# A nanobody against an antitoxin domain, edit by edit

An arginine on a loop of the target lies among a glutamate and several aromatic side chains of a 122-residue nanobody. The target is an antitoxin Xre/MbcA/ParS-like toxin-binding domain-containing protein from Actinomycetes. All structures and binding outcomes here are computed predictions, and none comes from an experiment.

Target sequence: MRWRARSAAEALGGWPGLAGVLKVSDSRLARWIEGEDSLDAENVRAIVDLEYVVARTRLLWGDDETVNLWLNGRNAFLGGARPIDAIMTRGVFPVIDALDQEMAGAFA

Starting nanobody: AVQLQASGGGFVQPGGSLRLSCAASGFTFSKTYMNWFRQAPGKEREFVSEISLSGASTYYADSVKGRFTISRDNSKNTVYLQMNSLRAEDTATYYCAKLRGYLGSFDKYYYWGQGTQVTVSS

In silico complex, binder last:
Amino acid sequence: MRWRARSAAEALGGWPGLAGVLKVSDSRLARWIEGEDSLDAENVRAIVDLEYVVARTRLLWGDDETVNLWLNGRNAFLGGARPIDAIMTRGVFPVIDALDQEMAGAFA
Amino acid sequence: AVQLQASGGGFVQPGGSLRLSCAASGFTFSKTYMNWFRQAPGKEREFVSEISLSGASTYYADSVKGRFTISRDNSKNTVYLQMNSLRAEDTATYYCAKLRGYLGSFDKYYYWGQGTQVTVSS
Repeated sequence: MRWRARSAAEALGGWPGLAGVLKVSDSRLARWIEGEDSLDAENVRAIVDLEYVVARTRLLWGDDETVNLWLNGRNAFLGGARPIDAIMTRGVFPVIDALDQEMAGAFA
Repeated sequence: AVQLQASGGGFVQPGGSLRLSCAASGFTFSKTYMNWFRQAPGKEREFVSEISLSGASTYYADSVKGRFTISRDNSKNTVYLQMNSLRAEDTATYYCAKLRGYLGSFDKYYYWGQGTQVTVSS
């Protein structure tokens, strides 16, 4: 689990970026990583979902700056939402679909 | 250094068309969202359109949807805005912009080009 959090955090601007997306304090996230606190099941699921999308996005571009840029742009397949926000509100499948559309455009 | 050169503005009658171009350099063009914004005198810059890295996703402000088309040619490091059915309220300076990296992911964190004037007048 903690390796998933680290992997996602690297694409989100580090631990502060991950904490911001999860809407938890930096200190609480740090204590959870050290085994000194807990996150609720919703935040644990969010970390799994974030890492899944990040991992899939890395396969396309191979660098975290580009991953971060894509997660934060307005996406028409998500009705103008940012992919990062859609992961949290709609889950991974609509975001993976949007990523697949981007991949199709890169090879067209 | 990031450079964005917008061109193609001019005077046009209502109902007319213009095509704006923006030549880009100083960054990996194919890995960056590109944007058009506009600013009328006395108003704040407003979002017009955004295109994703490959061009697969294009998104528009409601006021221009159906009339404007954003496109890009990654082989030429150029983004375009095709403006059809122009109206007096489209009169503005048009700016191309790129979304910043990690620190500049919000609308107010863009690298901006020089603007090109579009004037729609009867």

Numbering runs sequentially along each chain and follows no antibody scheme. The arginine is target R74, and its glutamate partner is binder E50. Each variant edits the nanobody that is the running best, initially the starting design, and is compared with it.

## CDR1 and CDR2 against the target helices

The first edit is S54→T, in CDR2. The serine hydrogen-bonds to the side chain and backbone of target E102 and rests against G105 and A106. The prediction flags a possible affinity gain, and this variant becomes the running best. Threonine keeps the hydrogen bonds and packs against target E102 and A106. Its extra methyl group probably improves the fit while the hydroxyl stays in place.

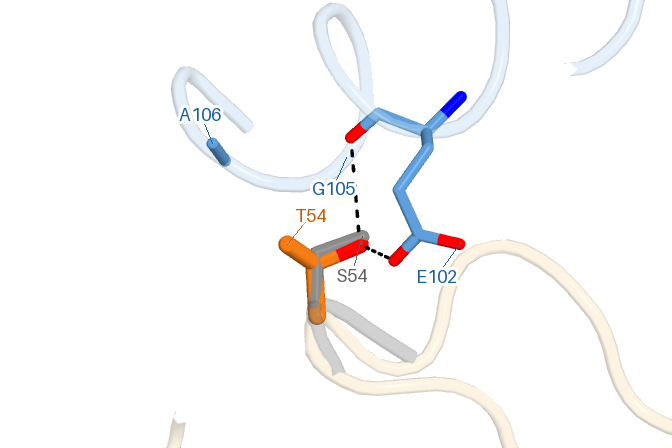
S54→T beside target E102, G105 and A106, with the old side chain gray, the new one orange and target residues blue. These views use one predicted model apiece and draw its polar contacts as dashes; a bond that most other predictions lack is treated as absent in the text.

T32→F and Y33→Q come together in CDR1. Binder T32 only grazes target L69, while Y33 lies against target L69, W70 and G73 and hydrogen-bonds to the W70 backbone. The model's output is greatly impaired binding, so neither edit is kept. No reliable bound structure emerges. A bulky phenylalanine may crowd the loop, but this variant cannot separate the two edits.

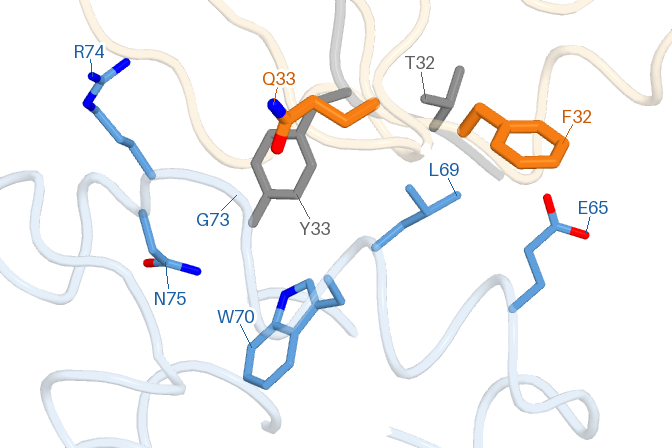
T32→F and Y33→Q near target L69, W70 and G73.

K31→H alters a CDR1 lysine that forms a salt bridge with target D63 and touches T66, and L53→W alters a CDR2 leucine resting on target W61 and W70. The change seems to hurt predicted binding badly and is dropped. The nanobody's placement becomes uncertain. Mostly neutral histidine could lose the salt bridge, and tryptophan could be too large for the leucine's space.

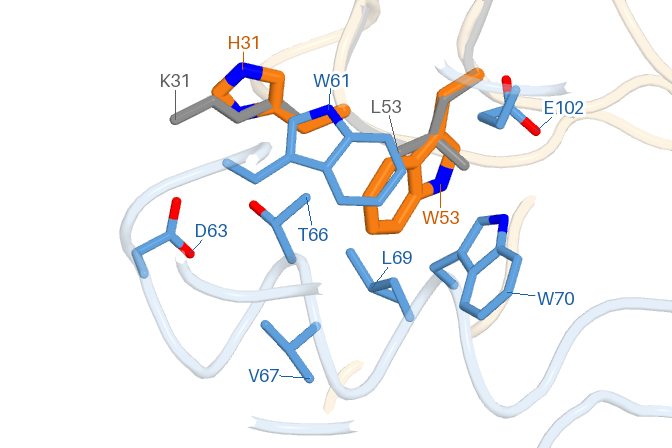
K31→H and L53→W, laid onto the earlier pose, near target W61, D63, T66 and W70.

T54→N replaces the threonine that hydrogen-bonds to target E102 and touches A106. The prediction flags a possible large affinity loss, and threonine stays. The model finds no dependable way to seat this variant. Asparagine is also polar, but its longer, planar amide probably cannot reproduce the geometry of a short hydroxyl side chain.

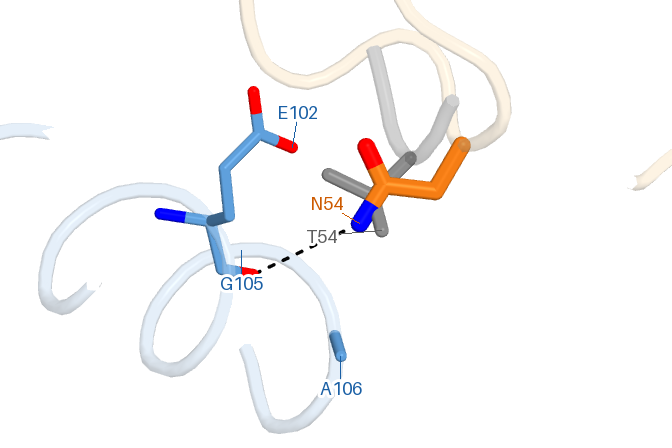
T54→N beside target E102, G105 and A106.

## CDR3 and the surroundings of the arginine loop

A56→G in CDR2 is paired with L103→T in CDR3. The alanine touches target E102, and the leucine touches target N72. Modelled binding is severely impaired, and both edits are discarded. There is no trustworthy complex to inspect. Each edit removes nonpolar surface, and glycine may also loosen its loop, so either could be responsible.

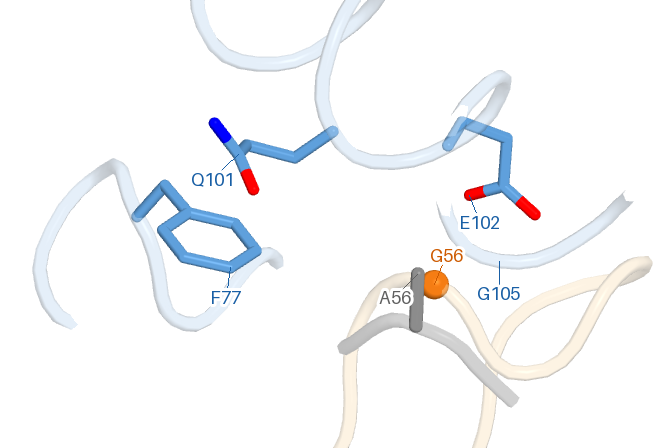
A56→G near target F77, E102 and G105.

L99→P and F106→E both fall in CDR3. The leucine contacts target L69 and N72, whereas the phenylalanine has no lasting contact with the target. The pair seems to help predicted binding and joins T54 in the running best. Proline retains the contact with target L69. Binder K31 and K108 gain hydrogen bonds to the backbones of target W61 and N72, respectively, while binder Y33 and Y110 lose theirs to target W70 and R74. Proline may stiffen the loop, and glutamate may suit an exposed position, but neither effect is isolated.

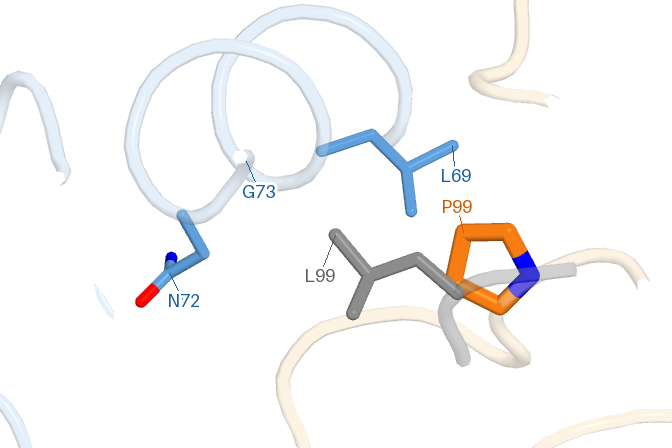
L99→P near target L69, N72 and G73.

E50→Q in CDR2 accompanies Y102→L in CDR3. The glutamate forms a salt bridge with target R74 and hydrogen-bonds to its backbone, and the tyrosine lies against target G13, N68 and N72. A possible large affinity loss is flagged in the prediction, so the pair is rejected. Glutamine keeps the backbone bond without the salt bridge, leucine merely brushes target N68, and binder F47 loses contact with target R74. Both the missing charge and the missing ring plausibly contribute.

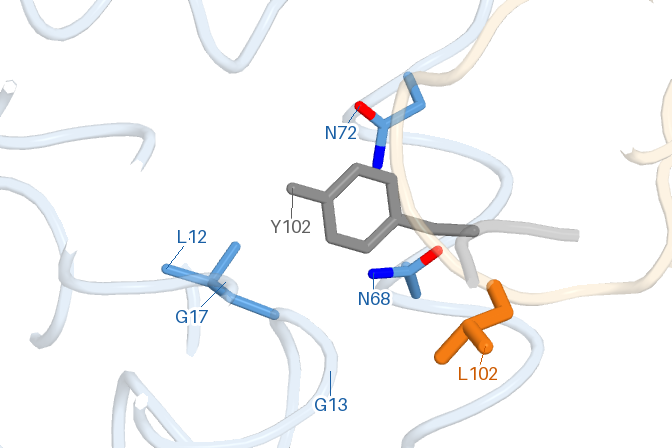
Y102→L near target G13, N68 and N72.

E50→R reverses the charge of the binder residue paired with target R74. The model reports greatly impaired binding, and glutamate is retained. No clear binding arrangement results, probably because repulsion between arginines replaces the salt bridge.

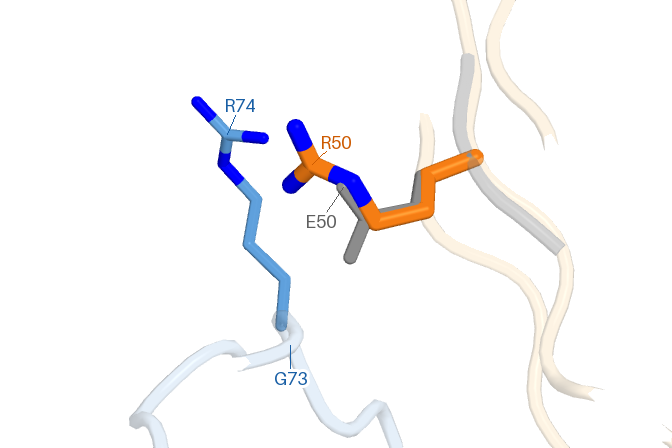
E50→R, laid onto the earlier pose, beside target G73 and R74.

L53→V shortens the CDR2 leucine that rests on target W61. This change seems to hurt predicted binding severely and is not kept. The model cannot place the variant with confidence. Valine is still hydrophobic, but it branches closer to the backbone and may fall short of the tryptophan.

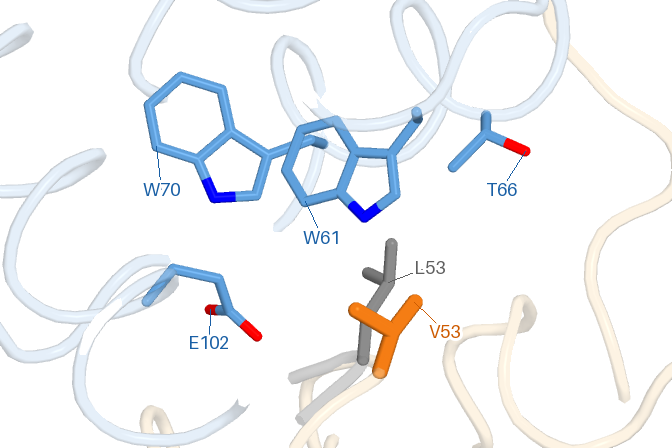
L53→V near target W61, W70 and E102.

Y33→N removes the CDR1 ring lying on target L69, W70 and G73, while S52→R replaces a CDR2 serine that hydrogen-bonds to target E102. The computed result flags a possible large affinity loss, and the running best stands. The bound structure is left unresolved. Although arginine complements a glutamate in charge, it may not fit where serine does, and asparagine may be too short to reach the target.

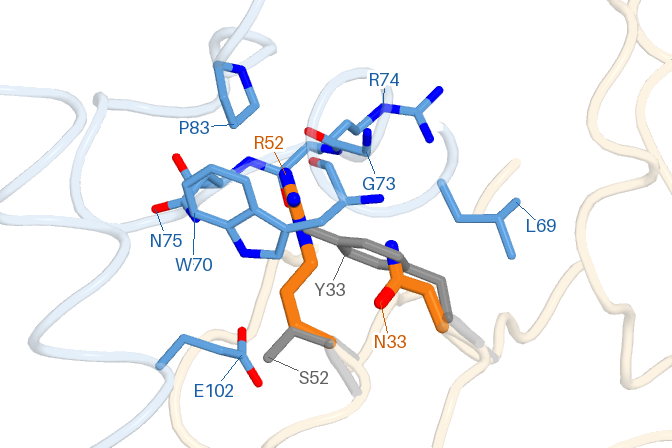
Y33→N and S52→R, laid onto the earlier pose, near target L69, W70 and E102.

S57→G comes with Y102→A. The CDR2 serine hydrogen-bonds to the backbone of target A76 and touches F77, and the CDR3 tyrosine contacts target G13, N68 and N72. The model's output is much weaker binding, so both edits are dropped. No convincing complex forms, perhaps because two separate patches lose their support at once.

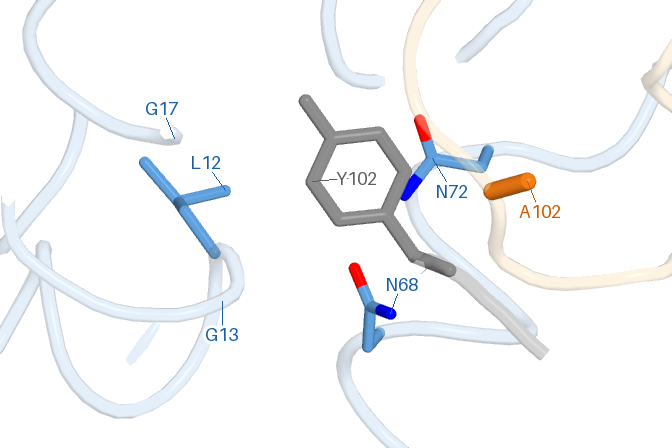
Y102→A near target G13, N68 and N72.

E50→D shortens the acidic side chain that pairs with target R74 and bonds to its backbone. In the prediction the change seems to hurt greatly, and it is set aside. Aspartate keeps the salt bridge but loses the backbone bond and the packing against the arginine. Binder Y33 now bonds to that backbone and leaves target L69. Position 50 apparently needs glutamate's reach as well as its charge.

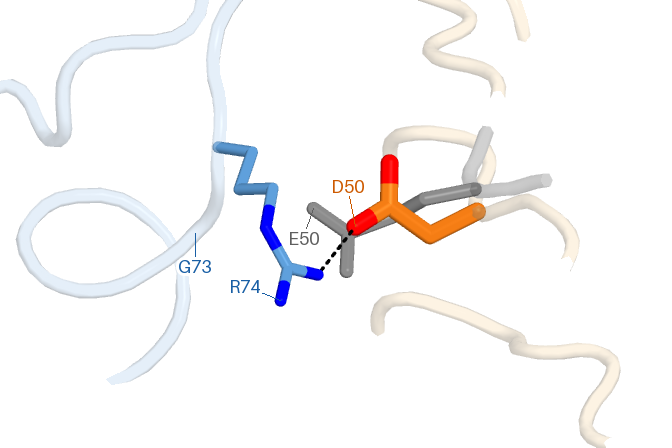
E50→D beside target G73 and R74.

Y102→S, on its own, replaces the CDR3 ring that meets target G13, N68 and N72. The prediction flags a possible affinity loss, and tyrosine stays. Serine only skims target E65 and N68, which suggests that a hydroxyl cannot substitute for the ring's length and broad surface.

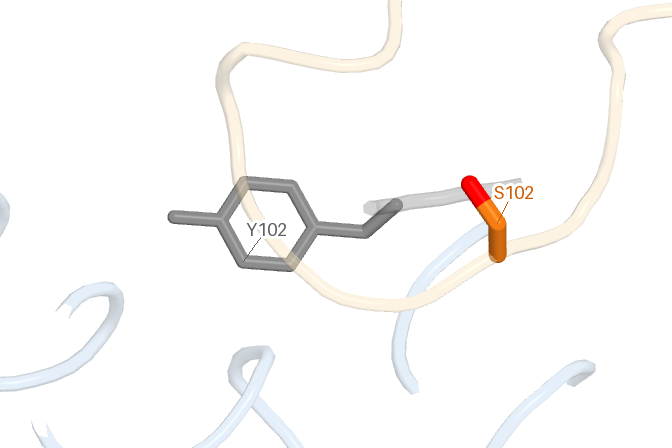
Y102→S, with the old binder laid onto the new pose.

## The L69 face and the loop that follows it on the target

Y33→Q in CDR1 is now combined with G104→S in CDR3. The tyrosine rests on target L69, W70 and G73, and the glycine makes no consistent target contact. The model's output is greatly improved binding, and both edits enter the running best. Glutamine touches target L69 and hydrogen-bonds to its backbone, while the new serine has no stable partner on the target. Binder E50, L53 and A56 gain packing against target G73, E102 and G105, respectively, although binder T54 loses contact with target G105 and binder K108 loses its bond to target N72.

The slimmer glutamine may let CDR2 settle differently, and serine may shape CDR3 indirectly. Y33→Q also appears in the much poorer variant with T32→F, so its partner edit or the surrounding sequence probably matters. A poor pair does not rule out each of its members.

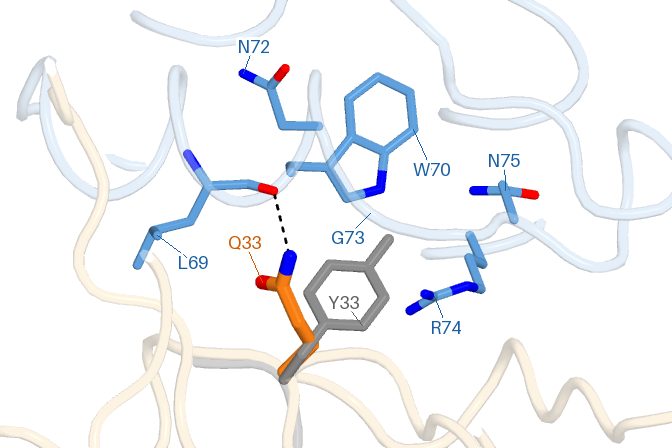
Y33→Q near target L69, W70 and G73.

E50→Y puts an aromatic ring in place of the glutamate that touches target G73 and pairs with R74. The change seems to hurt predicted binding badly and is discarded. The variant has no well-defined position on the target. As with the other replacements here, the likely cause is the loss of a negative charge held at a suitable distance.

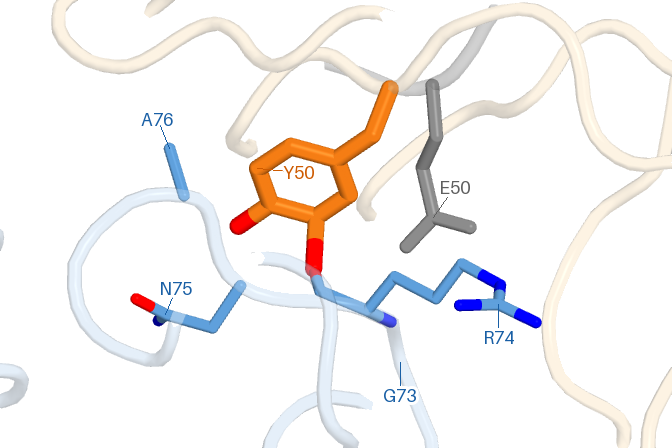
E50→Y beside target G73, R74, N75 and A76.

K31→E reverses the CDR1 charge that pairs with target D63, and Y59→W enlarges a CDR2 ring lying against target R74, A76 and G80. The model flags a possible large affinity loss, so neither is carried forward. Its structure for this complex is unreliable. Repulsion from target D63 is a plausible cause, though crowding by tryptophan could also contribute.

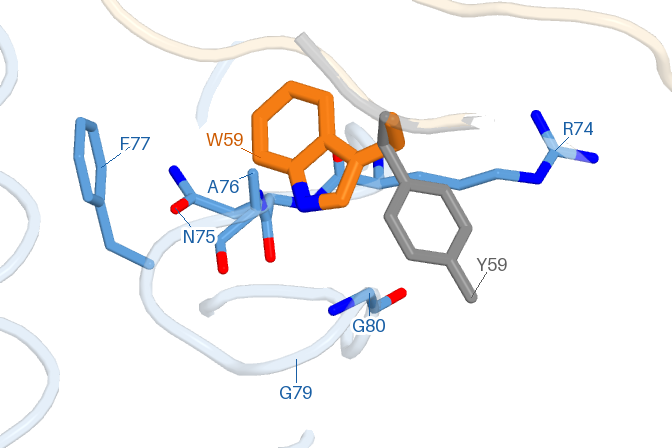
Y59→W, laid onto the earlier pose, near target R74, A76 and G80.

T54→Y and Y59→F both alter CDR2. The threonine hydrogen-bonds to target E102, and the existing tyrosine lies on target R74, A76 and G80. Modelled binding is impaired, and the running best is unchanged. Binder Y54 reaches target W61 and M103, but of the hydrogen bonds to target E102 it keeps only that from its own backbone. Binder F59 no longer touches target A76. The new contacts apparently do not repay these losses.

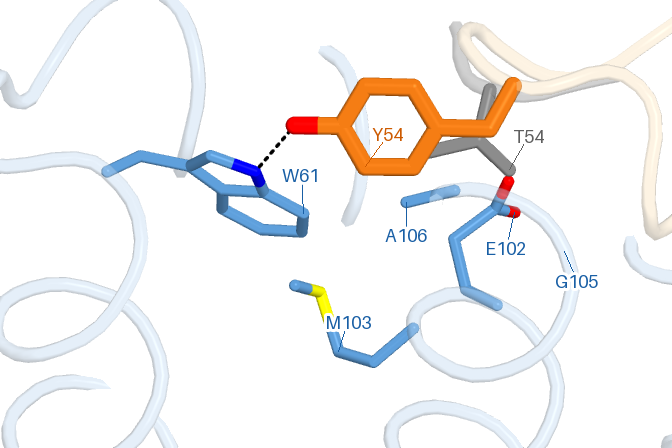
T54→Y near target W61, E102, M103 and A106.

Y59→P removes the same ring from target R74, A76 and G80, while R100→Q replaces a CDR3 arginine in slight contact with target E65 and L69. The pair seems to hurt predicted binding and is not kept. Proline touches target R74 and A76 but not G80, and glutamine just brushes target L69. Binder L53 loses its packing against target E102, and binder T54 loses some of its hydrogen bonds there, so proline may be disturbing the rest of CDR2.

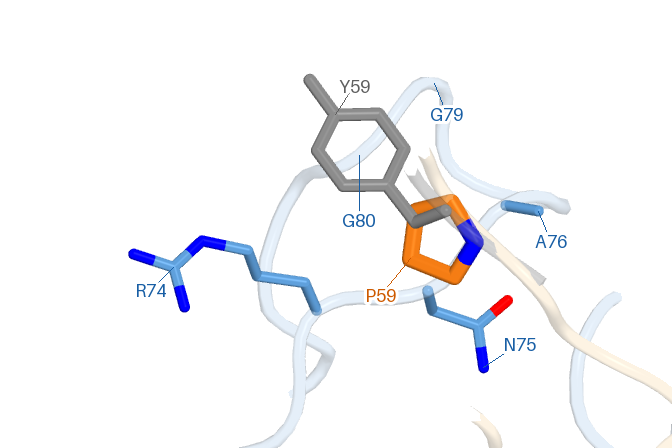
Y59→P near target R74, A76 and G80.

## The whole interface

The best design overall carries Y33→Q, S54→T, L99→P, G104→S and F106→E. It ranks far above the start in predicted binding, and its interface is modelled with confidence.

Final nanobody: AVQLQASGGGFVQPGGSLRLSCAASGFTFSKTQMNWFRQAPGKEREFVSEISLTGASTYYADSVKGRFTISRDNSKNTVYLQMNSLRAEDTATYYCAKPRGYLSSEDKYYYWGQGTQVTVSS

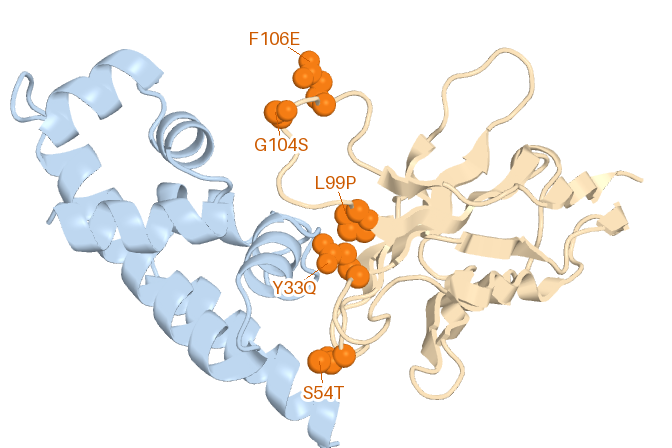
The final complex, with the target pale blue, the binder pale orange and side chains that differ from the start as orange spheres.

At target R74, the predictions favor glutamate at binder position 50, with the aromatic F47, Y59 and Y110 nearby. Shorter, neutral, aromatic and positive replacements for that glutamate all occur in much poorer variants. At target E102, they favor small hydroxyl side chains at binder positions 52 and 54, with threonine the best residue tried at 54. Between these, leucine at 53 suits target W61.

Along the target helix bearing N68 and L69, the favored binder has tyrosine at 102, glutamine at 33 and proline at 99, the last two supported only together with S104 and E106, respectively. It also keeps K31 opposite target D63, and A56 and S57 against target F77, though the evidence for these comes from paired edits. The predictions argue against placing like charges opposite target R74 or D63, shortening binder L53 or Y102, and putting larger side chains in place of the small CDR2 hydroxyl residues.